The target was the DNA-binding protein H-NS-like C-terminal domain-containing protein, or possibly one domain of it: MATYKQLVAEKAALEAKLVEARATEVAGVIEQIQTLMAEYELTVDDLAPRRRRGRPAAGDKPKAAAKEKASLPAKYMDPKTGATWTGRGRAPAWLGKNRDKFLIPEA

The starting antibody Fv, with residues numbered sequentially along each chain, was: VH: QVQLQESGPGLVKPSETLSLTCTVSGFSISTAIIHWVRQAPGKGLEWLGVINGKGVAAYNTPFTSRLTISVDTSKNQFSLKLSSVTAADTAVYYCARQDPDDNVHWGQGTLVTVSS VL: EIVLTQSPDFQSVTPKEKVTITCRASQSVESNLHWYQQKPDQSPKLLIKHASTLVSGIPSRFSGSGSGTDFTLTINSLEAEDAATYYCQQDDSLLQTFGQGTKLEIK

Structure prediction before any mutation:
Amino acid sequence: MATYKQLVAEKAALEAKLVEARATEVAGVIEQIQTLMAEYELTVDDLAPRRRRGRPAAGDKPKAAAKEKASLPAKYMDPKTGATWTGRGRAPAWLGKNRDKFLIPEA
Amino acid sequence: QVQLQESGPGLVKPSETLSLTCTVSGFSISTAIIHWVRQAPGKGLEWLGVINGKGVAAYNTPFTSRLTISVDTSKNQFSLKLSSVTAADTAVYYCARQDPDDNVHWGQGTLVTVSS
Amino acid sequence: EIVLTQSPDFQSVTPKEKVTITCRASQSVESNLHWYQQKPDQSPKLLIKHASTLVSGIPSRFSGSGSGTDFTLTINSLEAEDAATYYCQQDDSLLQTFGQGTKLEIK
Repeated sequence: MATYKQLVAEKAALEAKLVEARATEVAGVIEQIQTLMAEYELTVDDLAPRRRRGRPAAGDKPKAAAKEKASLPAKYMDPKTGATWTGRGRAPAWLGKNRDKFLIPEA
Repeated sequence: QVQLQESGPGLVKPSETLSLTCTVSGFSISTAIIHWVRQAPGKGLEWLGVINGKGVAAYNTPFTSRLTISVDTSKNQFSLKLSSVTAADTAVYYCARQDPDDNVHWGQGTLVTVSS
Repeated sequence: EIVLTQSPDFQSVTPKEKVTITCRASQSVESNLHWYQQKPDQSPKLLIKHASTLVSGIPSRFSGSGSGTDFTLTINSLEAEDAATYYCQQDDSLLQTFGQGTKLEIK
């Protein structure tokens, strides 16, 4: 039977792994965006929302949605492209009808 | 030119952690798909796991509790760690890169012997 | 787990003969079945991808056929340098597997 101290240590270890995984996933997404920007000759200004005339109002506060999508661990992976999916939201097309083929086994 | 080179200690003691690196060049690491495969002396090929360039890995079922595969993009390196080794983990270890056309480029392999 | 069973395990063959090696999957892998050649002390070498596509640089005496669960590698006129161990491999699922291997020797 696991002690309270053992469970706390396991939680901390998992939290450390989650932080590392998120950092890696965000870096990969940034590189993909940069690749697409190069392919279509986009600049950062092309990605910015259109600005209204005059100074933008500070009307909308950052929403609680500041929680990142990338904070969820990948559950599925396409071995041909490296694309991943958390299992939440709309399923990617590469999953097809048999999702179990792409499921990442848990320890 | 695609190149993969495995490296690590030739000898590991039982119960310790086997640690290998695969140094790569000639392709973009961020979109890479790297497999690890091993072969015990005189035996067949055994698939260990895969990692993408973002560091998401999947492991063959018998290894999910002992195996860690990772990437360090700043060093052009993929790493494998296998904990709690026994003589059954003695093998030649390969890394292999699968390209978008489903061609596969293999490293030369490195022998790891688990012995007292 | 998708189990790949090769037949035969071992075959001693005369040069110039036609050689066939079979691979049976425990469930359909569609055409996601590949063939490797491995000579002693060398890395595996991909011969056939996607059941029947010959890899560039591989001699035309090698061919592959099949889909679903039953696959065949054929060497139409065996050369001495074809003495090796041959493996089938599937990547229909994220968790890949290899057949147990077929060793060809020259009489």

Every structure and every change in binding came from prediction rather than measurement.

The first variant, heavy V56D/Y59W, ranked worse than the start. In CDR-H2, heavy V56 had rested against target M77 and T84, while heavy Y59 only grazed target P105. The variant could not be placed reliably on the target. Putting a charge beside methionine may have been costly, but so may the bulk of tryptophan.

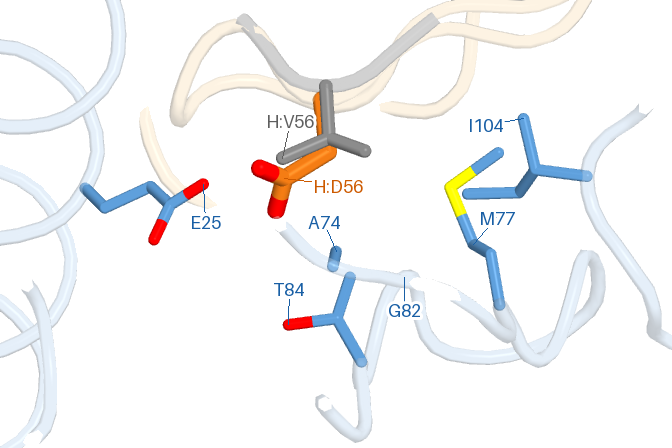
Heavy V56D is shown near target A74, M77 and T84, with the old side chain gray, the new one orange and target residues blue. Dashes in these pictures mark polar contacts in a single prediction; some don't hold up in repeat predictions, and the text doesn't count them.

Heavy Y59L, tried alone, was predicted to be harmless. Leucine brushed target P105 as lightly as tyrosine had, suggesting that the aromatic ring contributed little. With nothing gained, the start remained the best design so far.

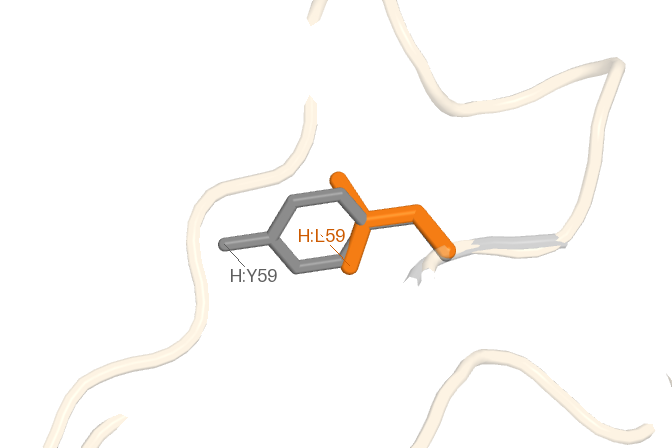
Heavy Y59L is shown, with no target residue close enough to draw.

Combining heavy I33L with light D92F/L94E made predicted affinity fall sharply. Light L94, in CDR-L3, had nestled among target M77, P79, F102 and I104, its backbone hydrogen-bonded to that of target K101. Light D92 had formed a salt bridge with that lysine, and heavy I33 had leaned on target T81. No dependable pose emerged. Glutamate in a hydrophobic patch was a likely culprit, although it was not tested separately.

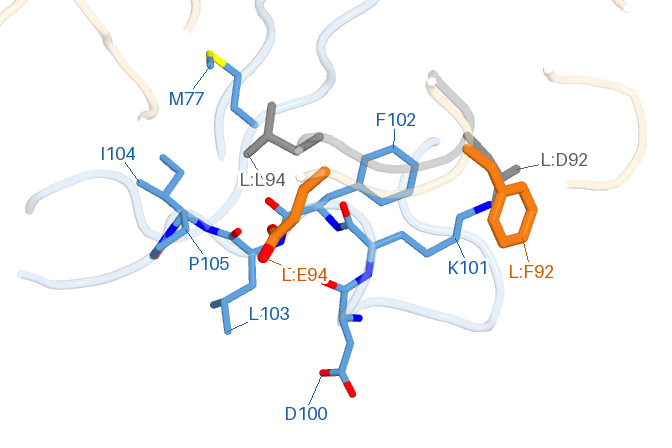
Light D92F/L94E is shown with target M77, K101, F102 and I104.

Next came heavy S30T/I33V in CDR-H1, which ranked about the same and was not kept. Heavy position 30 made no lasting contact as either serine or threonine. The shorter valine at heavy 33 still reached target T81, and heavy V50 settled against target M77, without an evident net benefit.

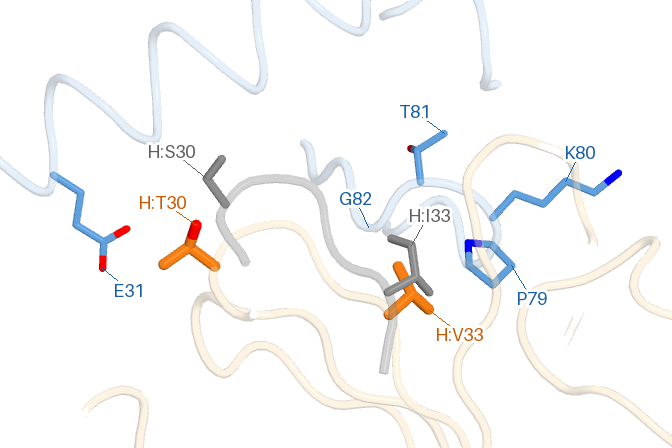
Heavy S30T/I33V is shown with target P79, K80, T81 and G82.

With heavy Y59W and light D92I, the modelled interaction got weaker. Isoleucine could not replace the aspartate's salt bridge to target K101, and tryptophan enlarged a side chain that had hardly met target P105. Tryptophan had now appeared in two setbacks, but the complex was too uncertain to show which replacement mattered.

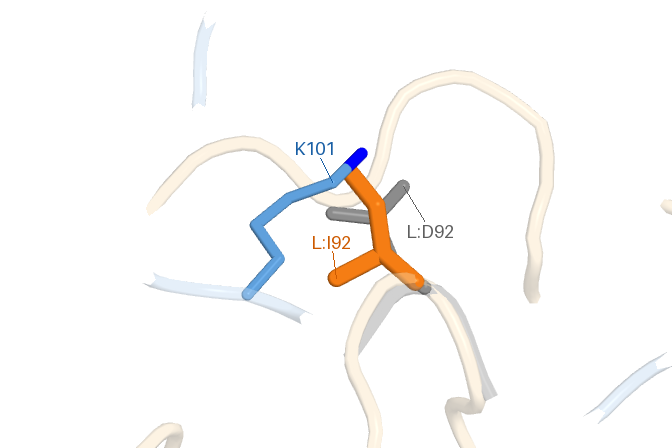
Light D92I is shown beside target K101.

Heavy I33Q left predicted affinity essentially unchanged. Where isoleucine had touched only target T81, glutamine also reached target P79 and G82 and hydrogen-bonded to the backbone of target K80 and G82. The richer contacts did not explain the flat result; perhaps the cost of stripping water from the amide offset them. The start stayed in place.

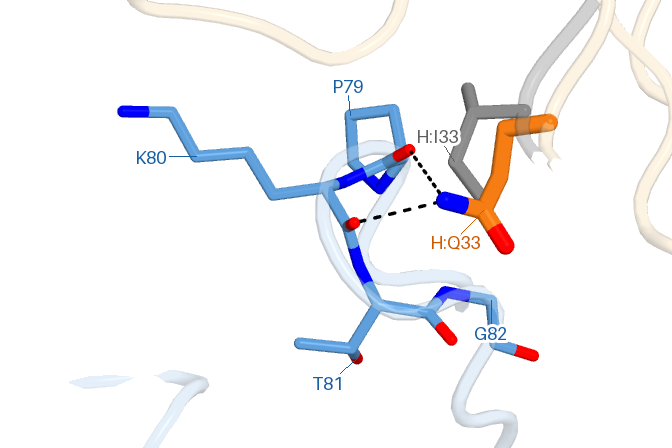
Heavy I33Q is shown with target P79, K80, T81 and G82.

Pairing heavy D102G with light D92Y was predicted to be harmless. Glycine in CDR-H3 gave up the salt bridge to target K80. Tyrosine lost the one to target K101 but still lay against that lysine, and the binder shifted on the target. These charge pairs therefore seemed dispensable, at least when a ring and a new pose could compensate. Neither replacement was carried forward.

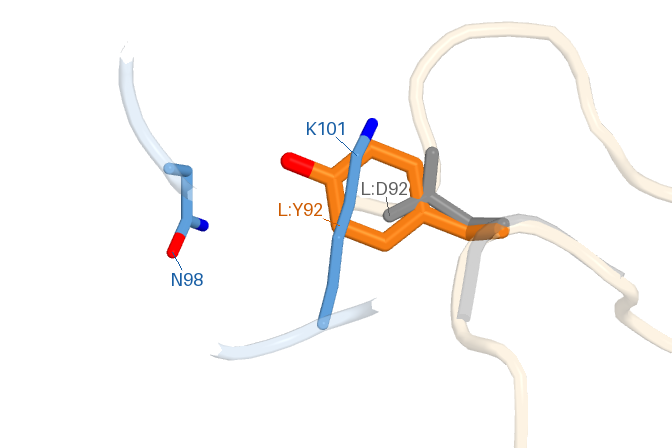
Light D92Y is shown with target N98 and K101.

Heavy I33E/K54Y/V56R ranked far worse. Heavy K54 had made no steady contact, but heavy I33 had lain against target T81, and heavy V56 against target M77 and T84. No trustworthy placement was found. Charged side chains may have suited these uncharged surfaces poorly, which fitted the earlier variant containing heavy V56D.

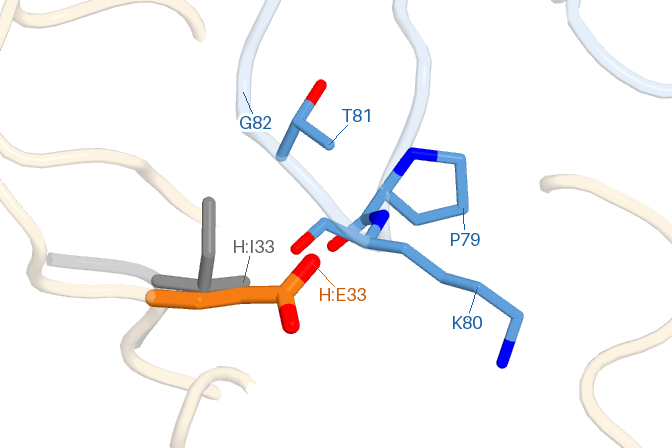
Heavy I33E is shown with target P79, K80, T81 and G82.

Heavy V50M/A57I with light D92E was predicted to impair binding. Heavy V50 and A57 had only skimmed target M77 and I104, respectively, while light D92 had paired with target K101. All three side chains grew without changing charge, so crowding was plausible, although there was no reliable structure to confirm it.

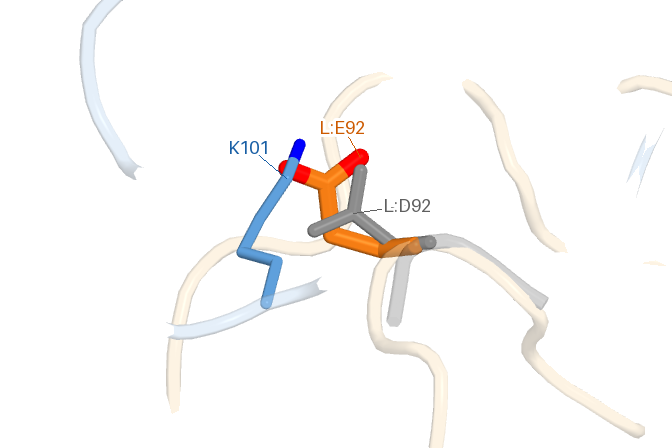
Light D92E is shown beside target K101.

The single replacement heavy A58V weakened the modelled interaction. This CDR-H2 alanine had sat against target I104, and with valine the binder's position became uncertain. Valine would ordinarily suit an isoleucine neighbour, so the likely problem was space: a branched side chain may not have fitted where a methyl group did.

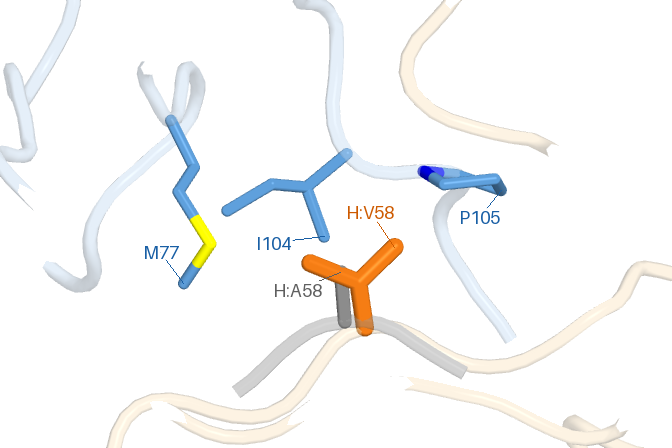
Heavy A58V is shown with target M77, I104 and P105.

Light S93R, in CDR-L3, raised predicted affinity. Like serine, arginine lay against target K101, now bringing positive charges close together, which would normally be unfavourable. However, light E30 in CDR-L1 gained a salt bridge to the same lysine. The arginine may thus have helped indirectly, by changing how its neighbours met the target. This variant became the best design so far.

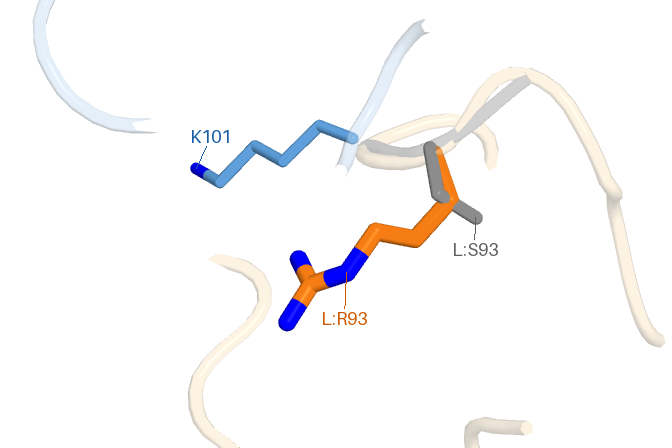
Light S93R is shown beside target K101.

Built on that design, light D92Y/L95M ranked far worse. Light D92 had supplied a salt bridge to target K101, and light L95 had rested on target P105; the new contacts could not be established. Because the tyrosine had been tolerated earlier, suspicion fell on the methionine, though that earlier variant also differed at light 93 and heavy 102.

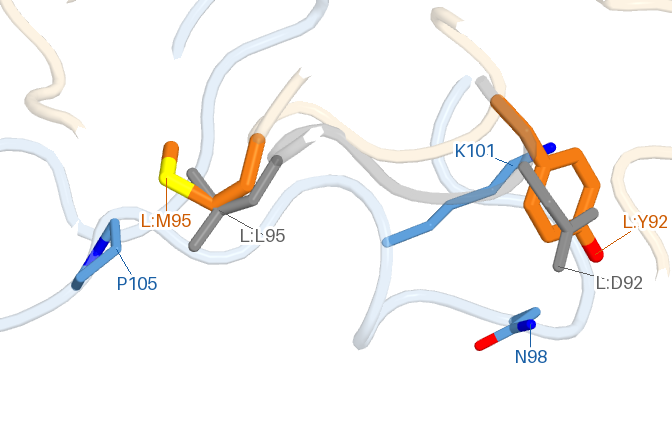
Light D92Y/L95M is shown with target N98, K101 and P105.

Light L95P alone was predicted to be very harmful. It removed the leucine that had met target P105, and no convincing pose remained. Proline has less reach and constrains the backbone, so it may have both lost that contact and disturbed neighbouring light L94.

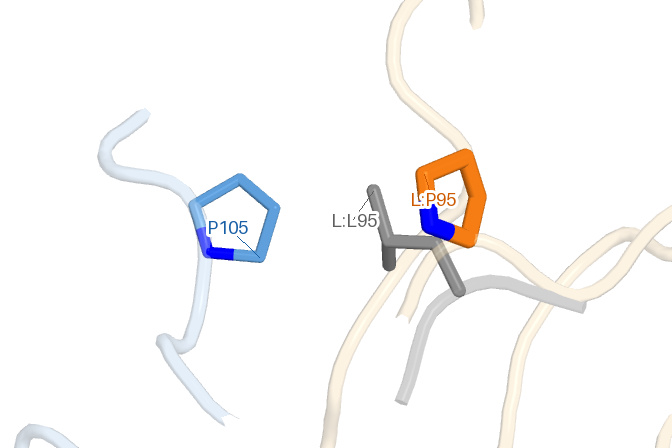
Light L95P is shown beside target P105.

With heavy S30Y/I33Y and light L95Y, the modelled interaction became much weaker. Heavy S30 had had no steady partner, whereas heavy I33 had touched target T81 and light L95 target P105. The rings may have been too large, though their placement was unresolved. Every variant that replaced light L95 had now fared badly.

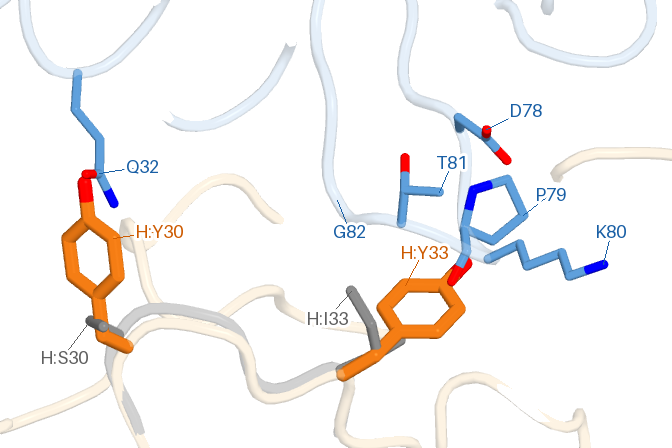
Heavy S30Y/I33Y is shown with target P79, K80, T81 and G82.

Heavy A58K together with light R93D sent predicted affinity steeply down. Lysine put a long, charged chain where alanine had met target I104 and where even valine had been unfavourable. Aspartate might have seemed a natural partner for target K101, but it displaced the helpful arginine and added negative charge beside light D92. Without a credible pose or separate tests, the blame could not be divided.

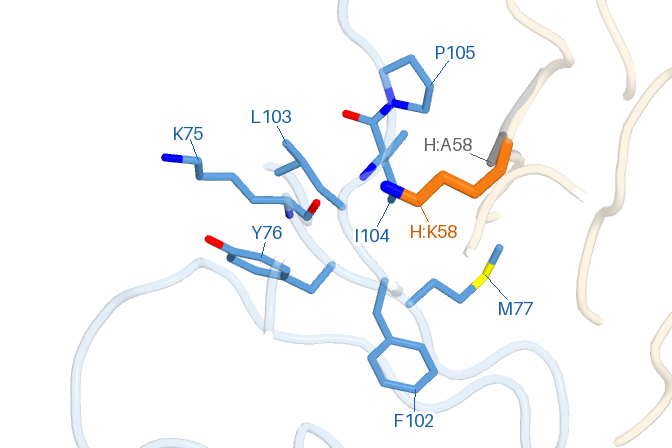
Heavy A58K is shown with target M77, I104 and P105.

Heavy D102N with light R93K/L94Y was predicted to impair binding severely. Asparagine removed the charge that had paired with target K80, lysine kept a positive charge beside target K101, and tyrosine replaced the leucine lodged among target M77, P79, F102 and I104. The complex could not be modelled with confidence. Since an earlier variant had tolerated losing heavy D102, a poor fit of tyrosine seemed the likeliest cause.

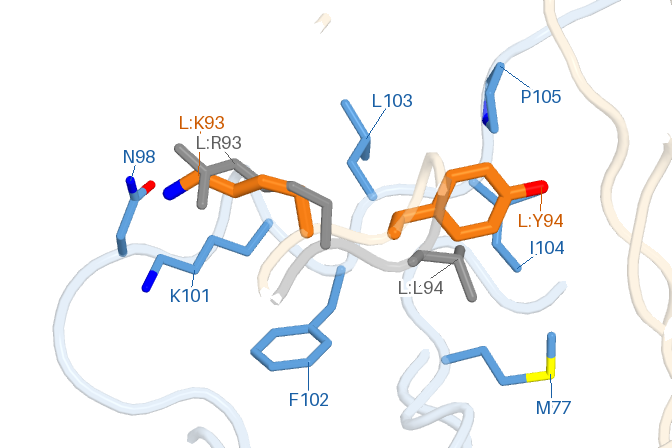
Light R93K/L94Y is shown with target M77, K101, F102 and I104.

Heavy I33V/Y59A/D102E ranked better. Valine kept the contact with target T81, alanine still grazed target P105, and glutamate preserved the salt bridge to target K80. Meanwhile, target M77 gained heavy V50 as a partner and lost heavy V56. These similar contacts did not clearly explain the gain, and heavy I33V had already appeared in a neutral variant. All three replacements joined light S93R in the best design so far.

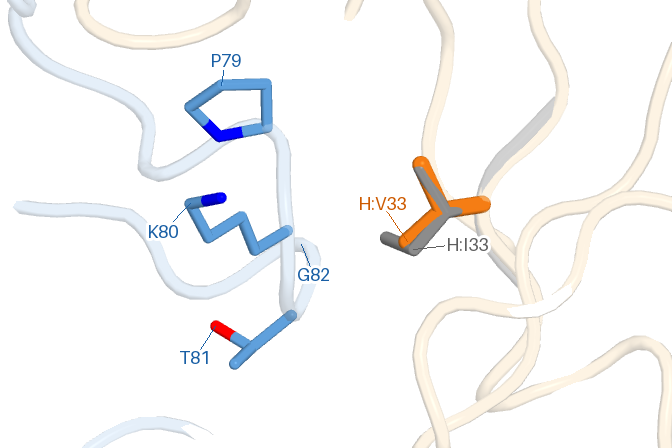
Heavy I33V is shown with target P79, K80, T81 and G82.

Adding heavy Q98L and light Q96N made the modelled interaction stronger. In CDR-H3, heavy Q98 had only brushed target P79 and K80, whereas leucine pressed against that lysine, whose long carbon stem suits a nonpolar neighbour. Light position 96 remained at the fringe of target P79. Elsewhere, heavy H35 closed against target P79 and hydrogen-bonded to its backbone, and light D91 settled against target K80. The pair may have allowed a snugger fit around this loop, and both replacements were kept.

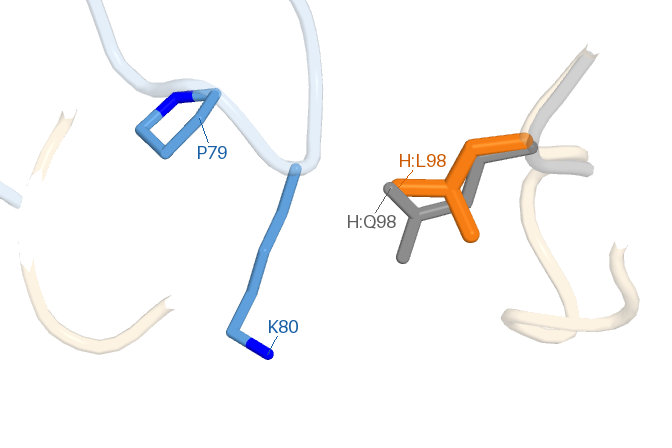
Heavy Q98L is shown with target P79 and K80.

That variant was the best overall, carrying heavy I33V/Y59A/Q98L/D102E and light S93R/Q96N. It ranked far better than the start, with moderate confidence in its predicted interface. Its sequence was: VH: QVQLQESGPGLVKPSETLSLTCTVSGFSISTAVIHWVRQAPGKGLEWLGVINGKGVAAANTPFTSRLTISVDTSKNQFSLKLSSVTAADTAVYYCARLDPDENVHWGQGTLVTVSS VL: EIVLTQSPDFQSVTPKEKVTITCRASQSVESNLHWYQQKPDQSPKLLIKHASTLVSGIPSRFSGSGSGTDFTLTINSLEAEDAATYYCQQDDRLLNTFGQGTKLEIK

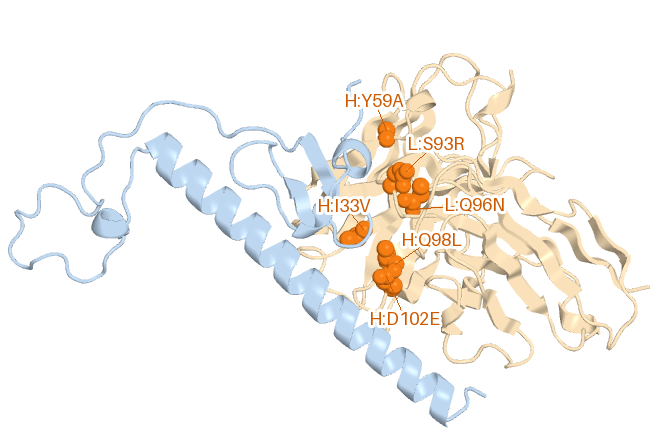
The whole final complex is shown, with the target pale blue, the binder pale orange and side chains that differ from the start as orange spheres.

So what did this target want from a binder? The predictions favoured a closely fitted hydrophobic centre: leucine at light 94 among target M77, P79, F102 and I104, leucine at light 95 on target P105, and a small alanine at heavy 58 against target I104. Valines at heavy 50 and 56 met target M77 and T84, respectively, while heavy N52 and H35 hydrogen-bonded to the target's backbone.

Around the target's lysines, the predictions favoured acidic partners combined with close packing. Target K80 was held by heavy L98 and E102 and light N32 and D91. Target K101 was met by light E30 and D92, with arginine preferred to serine at light 93 despite its charge; that was the only gain traced to a single replacement. There was more freedom at heavy 33, which accepted isoleucine, valine or glutamine, and at heavy 59, which accepted tyrosine, leucine or alanine.

The predictions argued most directly against enlarging heavy A58 or putting proline at light 95. From combined replacements only, they also discouraged other substitutes for light L95, charge or an aromatic ring at light 94 or heavy 33, charge at heavy 56, and tryptophan at heavy 59. Overall, they favoured preserving the hydrophobic centre and refining the fit around target K80 and K101.